Client: My target is a bacterial polymerase nucleotidyl transferase domain-containing protein: MAQVDNAVLDKVQTFIRRLKKSGISVESAYLFGSYATNQSGKWSDIDVAIVSPDFSDDRLDDRIRLMKLSTEVDSRIEPVPFHSRDFIDADPLVGEIKKHGISLLI
My starting design is a 90-residue minibinder: PPSLRARIREHLRGFNPGGRLDRILAAIDRVMAEDPEIARELEDIVDRMLAAARRGDMEAAEALLPEAEDPLAAHFVRRILRFLDEKAAQ

Folding the sequences together gives this model.
């Protein structure tokens, strides 16, 4: 559990705080991918799932909105938006996040 | 002349793990259409990065990353560099 660098966690929490300040209700958030499994390499992204009822039907637009905020904090952060209704086990990525991800304090 | 998306896709032909390349290219296209300054930055840097990758000079490709001044442009350049590095490792 304590395998994640505190500096990385601080950056991710800063991103979440700014996201909330921008008016998005964060229902849950997860660190996933290589940083959550201690498999990060030189070019690895800090994958952060954001679950919110405030996201739209335009997932690409939601992703770009998140990228604009995350790049102000740390350009390694790769945000992945999930509308609450879409954060379901039928999605293979959601299965990976629930199985191997680290739930973040919101 | 082919779009930046088409040039990237041609270089990375057959390498689209989990649809990740398609997703980042869609974001790049949307942002380039909306922000000419980012578009200019990406066209310049990525073309030079692809040229370095074609000659196998990944060190030269990596050296281009700091030239991205806009934070969102830097994010996209970093993501493209990762795909180039992953493909070169195969």
């Amino acid at each position: 559990m304590a395998q994640v660098d505190n500096a990385v966690l601080d950056k991710v929490q800063t991103f979440i705080r700014r996201l909330k300040k921008s008016g998005i209700s964060v229902e849950s958030a997860y660190l996933f991918g290589s940083y959550a499994t201690n498999q990060s390499g030189k070019w690895s992204d800090i994958d952060v799932a954001i679950v919110s009822p405030d996201f739209s039907d335009d997932r690409l637009d939601d992703r770009i909105r998140l990228m604009k905020l995350s790049t102000e904090v740390d350009s390694r952060i790769e945000p992945v938006p999930f509308h609450s209704r879409d954060f379901i086990d039928a999605d293979p990525l959601v299965g990976e996040i629930k199985k191997h991800g680290i739930s973040l304090l919101i | 002349p082919p779009s930046l998306r088409a040039r990237i896709r041609e270089h990375l032909r057959g390498f689209n793990p989990g649809g990740r390349l398609d997703r980042i290219l869609a974001a790049i296209d949307r942002v380039m259409a909306e922000d000419p300054e980012i578009a200019r930055e990406l066209e310049d840097i990525v073309d030079r990065m692809l040229a370095a990758a074609r000659r196998g000079d990944m060190e030269a490709a990596e050296a281009l990353l700091p030239e991205a001044e806009d934070p969102l442009a830097a994010h996209f350049v970093r993501r493209i560099l990762r795909f180039l590095d992953e493909k070169a490792a195969q």
Where do they meet?

Consultant: Binder helices 4 and 5 surround the target's Trp43, in a loop with Lys42, Ser44 and Asp45. Helices 2 and 5 cover a helical target patch including Leu60, Ile64 and Met67. All structures and outcomes here are computed predictions, so real binding may differ. Each trial mutates the template, meaning the best binder so far.

Client: The first trial is Glu62 to Arg with Asp85 to Pro. Both original residues touch target Trp43, and Glu62 forms a salt bridge with Lys42. Does this improve predicted binding?

Consultant: No, it makes it far worse. Arg62 still touches Trp43 but loses the bridge, and Pro85 has no steady contact. Charge repulsion and proline's strain on helix 5 may both contribute.

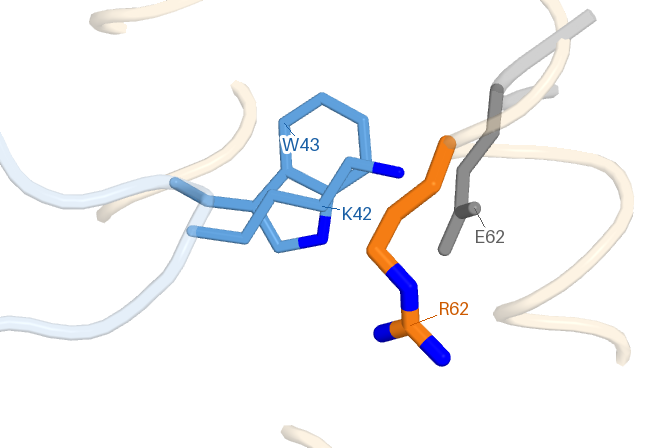
Glu62 to Arg, with the old side chain gray, the new one orange, and target Lys42 and Trp43 blue. These views use one predicted model apiece and draw its polar contacts as dashes; a bond that most other predictions lack is treated as absent in the text.

Client: Binder Arg78 and Arg82 both pair with target Asp45, and Arg78 hydrogen-bonds to that loop's backbone. Is complex formation favoured or disfavoured by Arg78 to Gln with Arg82 to Asn?

Consultant: Disfavoured, in the prediction. Gln78 hydrogen-bonds to target Ser75, and Asn82 to Asp45 and the Trp43 backbone. These shorter, neutral groups probably cannot replace the original network.

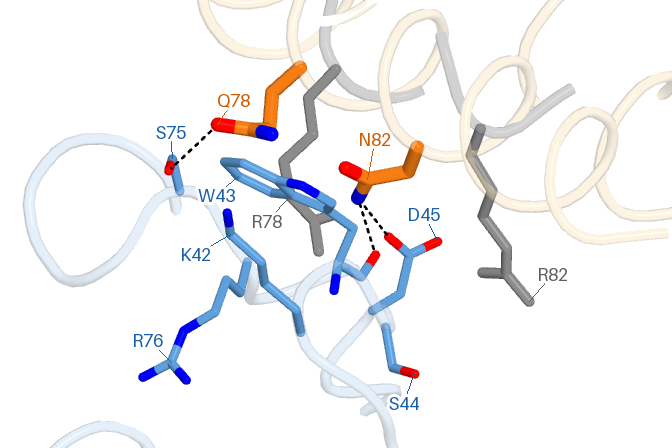
Arg78 to Gln and Arg82 to Asn, near target Trp43, Asp45 and Ser75.

Client: Ala26 touches target Leu60, while Arg82 lies against target Trp43 and Ser44. Does Ala26 to Ile with Arg82 to Leu make the binder stickier?

Consultant: No, it is predicted to be less sticky. Ile26 still meets Leu60, but Leu82 keeps only Trp43. The added hydrophobic bulk apparently buys little, though either mutation could be responsible.

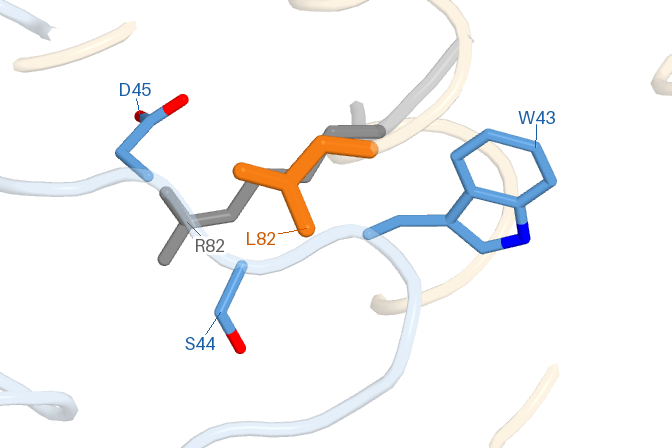
Arg82 to Leu, beside target Trp43, Ser44 and Asp45.

Client: Glu62 and Arg82 flank target Trp43, each making a salt bridge. Is the variant with Glu62 to Phe and Arg82 to Tyr expected to bind worse?

Consultant: Yes, worse. Both rings touch Trp43, but both bridges go, and binder Leu81 and Asp85 lose that tryptophan. The rings may displace existing packing.

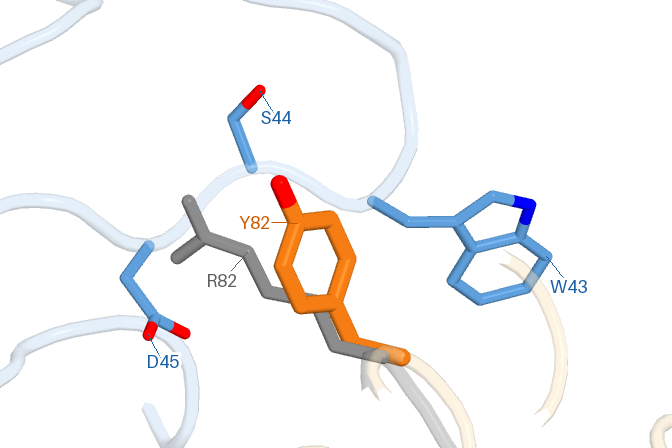
Arg82 to Tyr, beside target Trp43, Ser44 and Asp45.

Client: Does Glu62 to Asp alone, shortening the acid that meets target Lys42 and Trp43, disrupt association?

Consultant: Yes, modelled association is disrupted. Asp62 keeps both contacts, so they don't explain the result. Elsewhere, binder Leu72 loses target Lys68, perhaps reflecting a shifted fit.

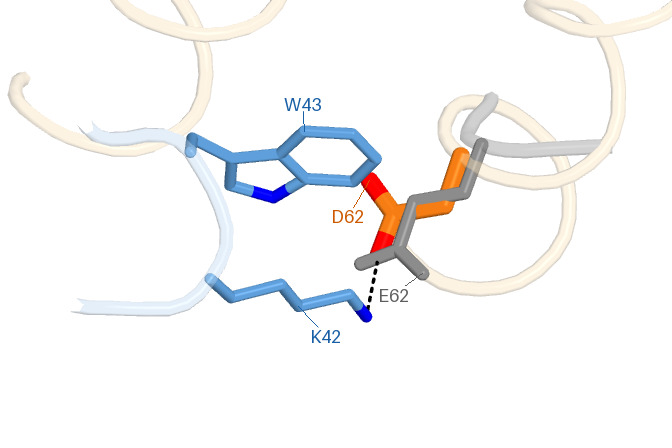
Glu62 to Asp, beside target Lys42 and Trp43.

Client: Leu72 rests on target Met67 and Lys68. Binder His75 touches target Thr71 and hydrogen-bonds to Glu78 and the Ser75 backbone. Does Leu72 to Gln with His75 to Thr improve binding?

Consultant: No, predicted binding is worse. Gln72 keeps only Lys68. Thr75 touches Met67 and hydrogen-bonds to Thr71, but lacks both histidine bonds, plausibly because it is too short.

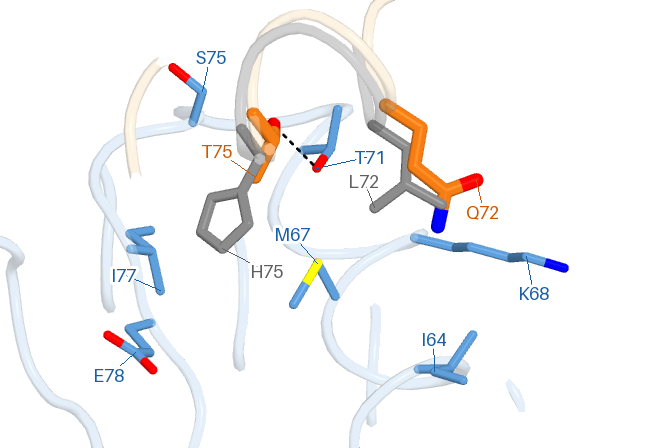
His75 to Thr and Leu72 to Gln, near target Met67, Lys68, Thr71 and Glu78.

Client: Is complex formation favoured or disfavoured by Leu72 to Tyr, at target Met67 and Lys68, with Asp85 to Pro, at target Trp43?

Consultant: Strongly disfavoured, as modelled. Tyr72 adds target Thr71 to its contacts, while Pro85 holds none steadily. Both proline variants fare badly, suggesting helix distortion, but neither isolates it.

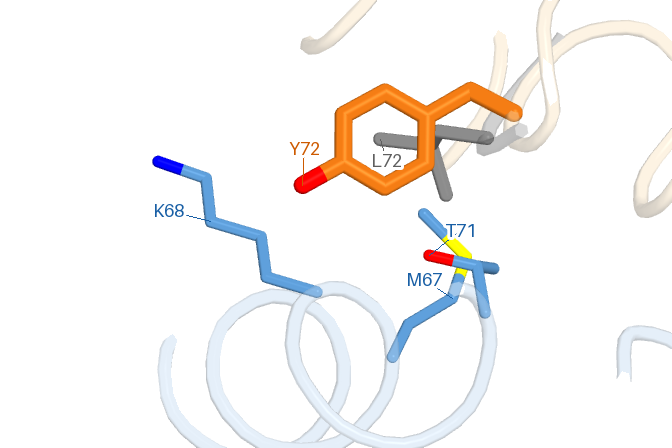
Leu72 to Tyr, beside target Met67, Lys68 and Thr71.

Client: Binder Arg78 bonds to the target backbone at Trp43 and Ser44, pairs with Asp45 and touches Arg76. Does Arg78 to Tyr make the binder stickier?

Consultant: No, it is predicted to be far less sticky. No reliable bound arrangement emerges, so the new contacts are unknown. Tyrosine presumably cannot supply arginine's charge and multiple hydrogen-bond donors.

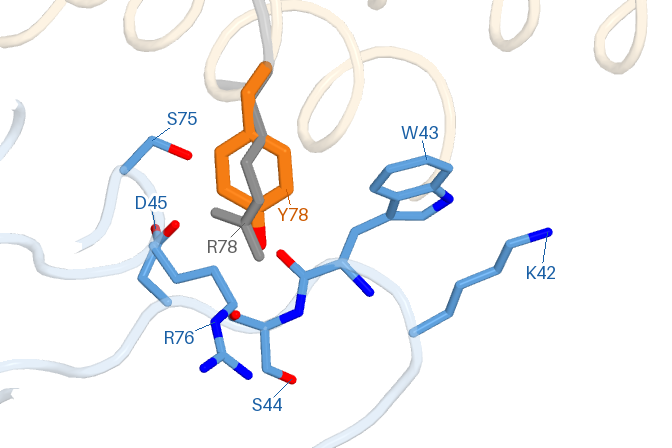
Arg78 to Tyr, overlaid on the template's pose, near target Trp43, Ser44, Asp45 and Arg76.

Client: Val31 sits against target Ile64. Is the Val31 to Met variant expected to bind worse?

Consultant: Yes, worse. Met31 keeps Ile64 and also reaches target Lys68, so the contacts don't account for the decline.

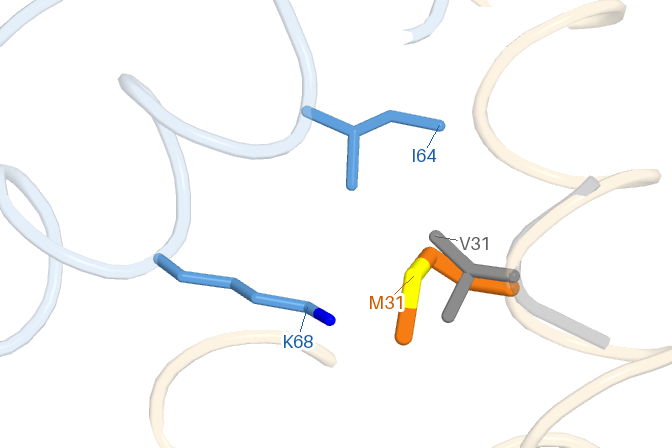
Val31 to Met, beside target Ile64 and Lys68.

Client: Does Arg82 to Asp, reversing a charge paired with target Asp45, disrupt association?

Consultant: Yes, predicted association is disrupted. Asp82 touches only target Trp43, while binder Glu62 and Leu65 lose their hold on that loop. Repulsion from Asp45 is a likely cause.

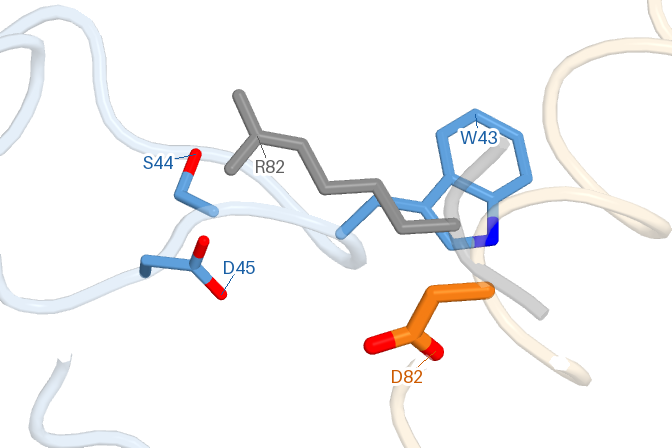
Arg82 to Asp, beside target Trp43, Ser44 and Asp45.

Client: Ala26 meets target Leu60, and Glu62 meets target Lys42 and Trp43. Does Ala26 to Asn with Glu62 to Leu improve binding?

Consultant: No, computed binding is worse. The packing survives, but leucine cannot pair with Lys42. That may matter, although Asn26 could also contribute.

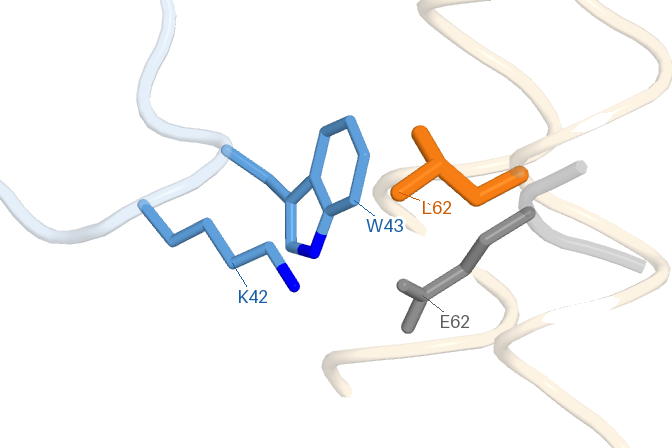
Glu62 to Leu, beside target Lys42 and Trp43.

Client: Arg30 pairs with target Asp58 and lies across Leu60 and Ile64. Is complex formation favoured or disfavoured by Arg30 to His?

Consultant: Disfavoured, by prediction. His30 retains only Ile64, probably lacking the reach and charge to serve both the acid and the hydrophobic patch.

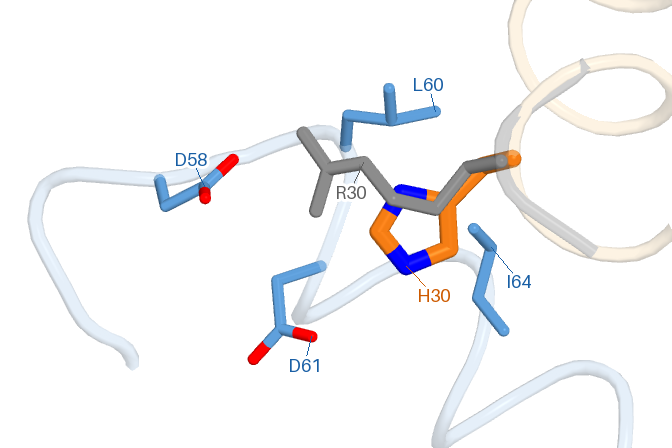
Arg30 to His, near target Asp58, Leu60 and Ile64.

Client: Leu81 touches target Trp43. Does Leu81 to Ile make the binder stickier?

Consultant: Yes, it is predicted to be stickier, and this becomes the template. Ile81 still touches Trp43. Binder Arg78 and Arg79 gain hydrogen bonds to the target backbone at Lys42 and Ser75 respectively, while binder His75 loses its Ser75 bond. The different branching may seat helix 5 better.

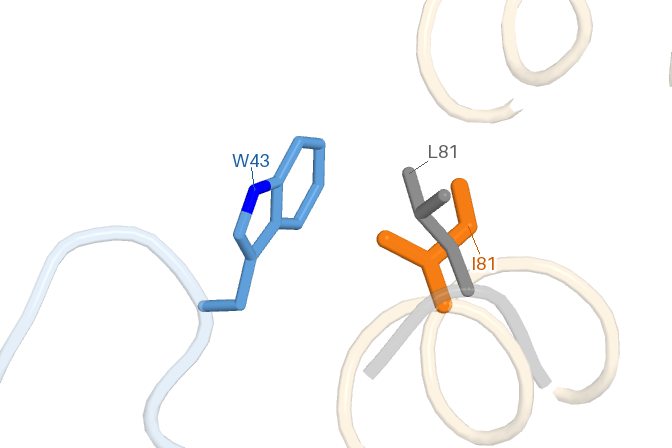
Leu81 to Ile, beside target Trp43.

Client: Leu65 also rests on target Trp43. Is the Leu65 to Phe variant expected to bind worse?

Consultant: No, about equally, so the template keeps leucine. Phe65 holds Trp43 while binder Asp85 loses it, possibly an even trade.

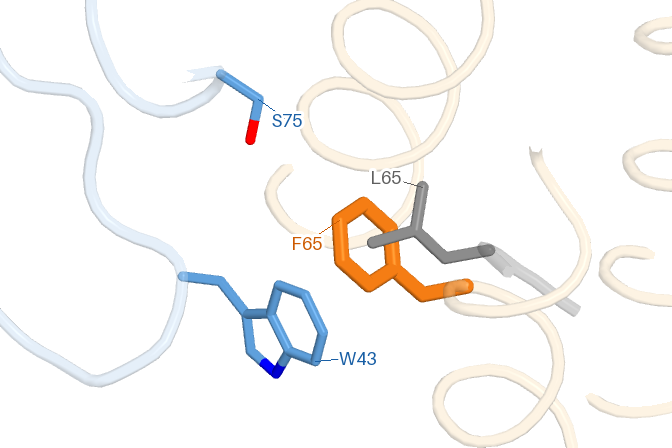
Leu65 to Phe, near target Trp43 and Ser75.

Client: Ala26 touches target Leu60, while Arg82 contacts target Trp43 and Ser44 and pairs with Asp45. Does Ala26 to Asp with Arg82 to Gly disrupt association?

Consultant: No, predicted association is promoted, and both mutations join the template. Asp26 keeps Leu60, and Gly82 only grazes Trp43. Binder His75 regains its bond to target Ser75, and binder Arg79 now leans on target Arg76. The Arg82 bridge is thus dispensable here. Glycine may let the helix settle, or Asp26 may offset nearby positive charge, but neither mutation is tested alone.

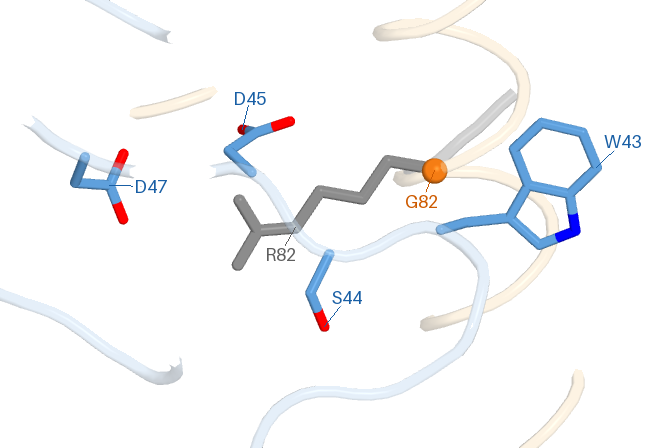
Arg82 to Gly, near target Trp43, Ser44 and Asp45.

Client: Ala27 now touches target Met67. Does Ala27 to Met improve binding?

Consultant: No, modelled binding is worse. Met27 spreads over target Leu60, Arg63, Ile64 and Met67, but binder Arg79 loses its bonds to the target backbone at Ser75 and Arg76. Bulk here may lever that network apart.

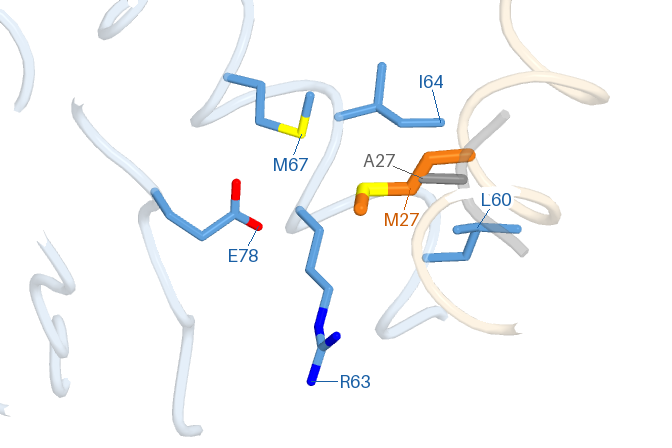
Ala27 to Met, near target Leu60, Arg63, Ile64 and Met67.

Client: Which design is best overall?

Consultant: The one carrying Ala26 to Asp, Leu81 to Ile and Arg82 to Gly. It is predicted to be far better than the start, with a confidently modelled interface. Its sequence is: PPSLRARIREHLRGFNPGGRLDRILDAIDRVMAEDPEIARELEDIVDRMLAAARRGDMEAAEALLPEAEDPLAAHFVRRIIGFLDEKAAQ

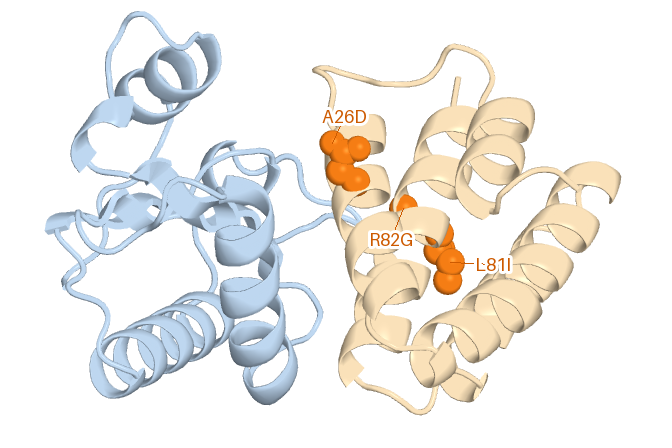
The final complex, with the target pale blue, the binder pale orange and the changed side chains as orange spheres.

Client: What does this target want from a binder?

Consultant: The predictions favour a polar network on helix 5. Binder Arg78 donates hydrogen bonds to the target's loop backbone, binder Arg79 pairs with target Asp45 and Glu78, and binder His75 bonds to target Ser75 and Glu78. Of these, only Arg78 is tested alone.

They also favour nonpolar packing around target Trp43, with Ile at binder position 81 and Leu or Phe at 65, alongside Glu at 62. On the target's helical patch, they favour the binder's long, charged Arg30 and compact Ala27 and Val31. Asp26 and Gly82 are supported as a pair.

In the binder, they argue against Tyr at 78, Asp at 62 or 82, Met at 27 or 31, and probably Pro at 85. Extra contacts alone do not earn a better prediction.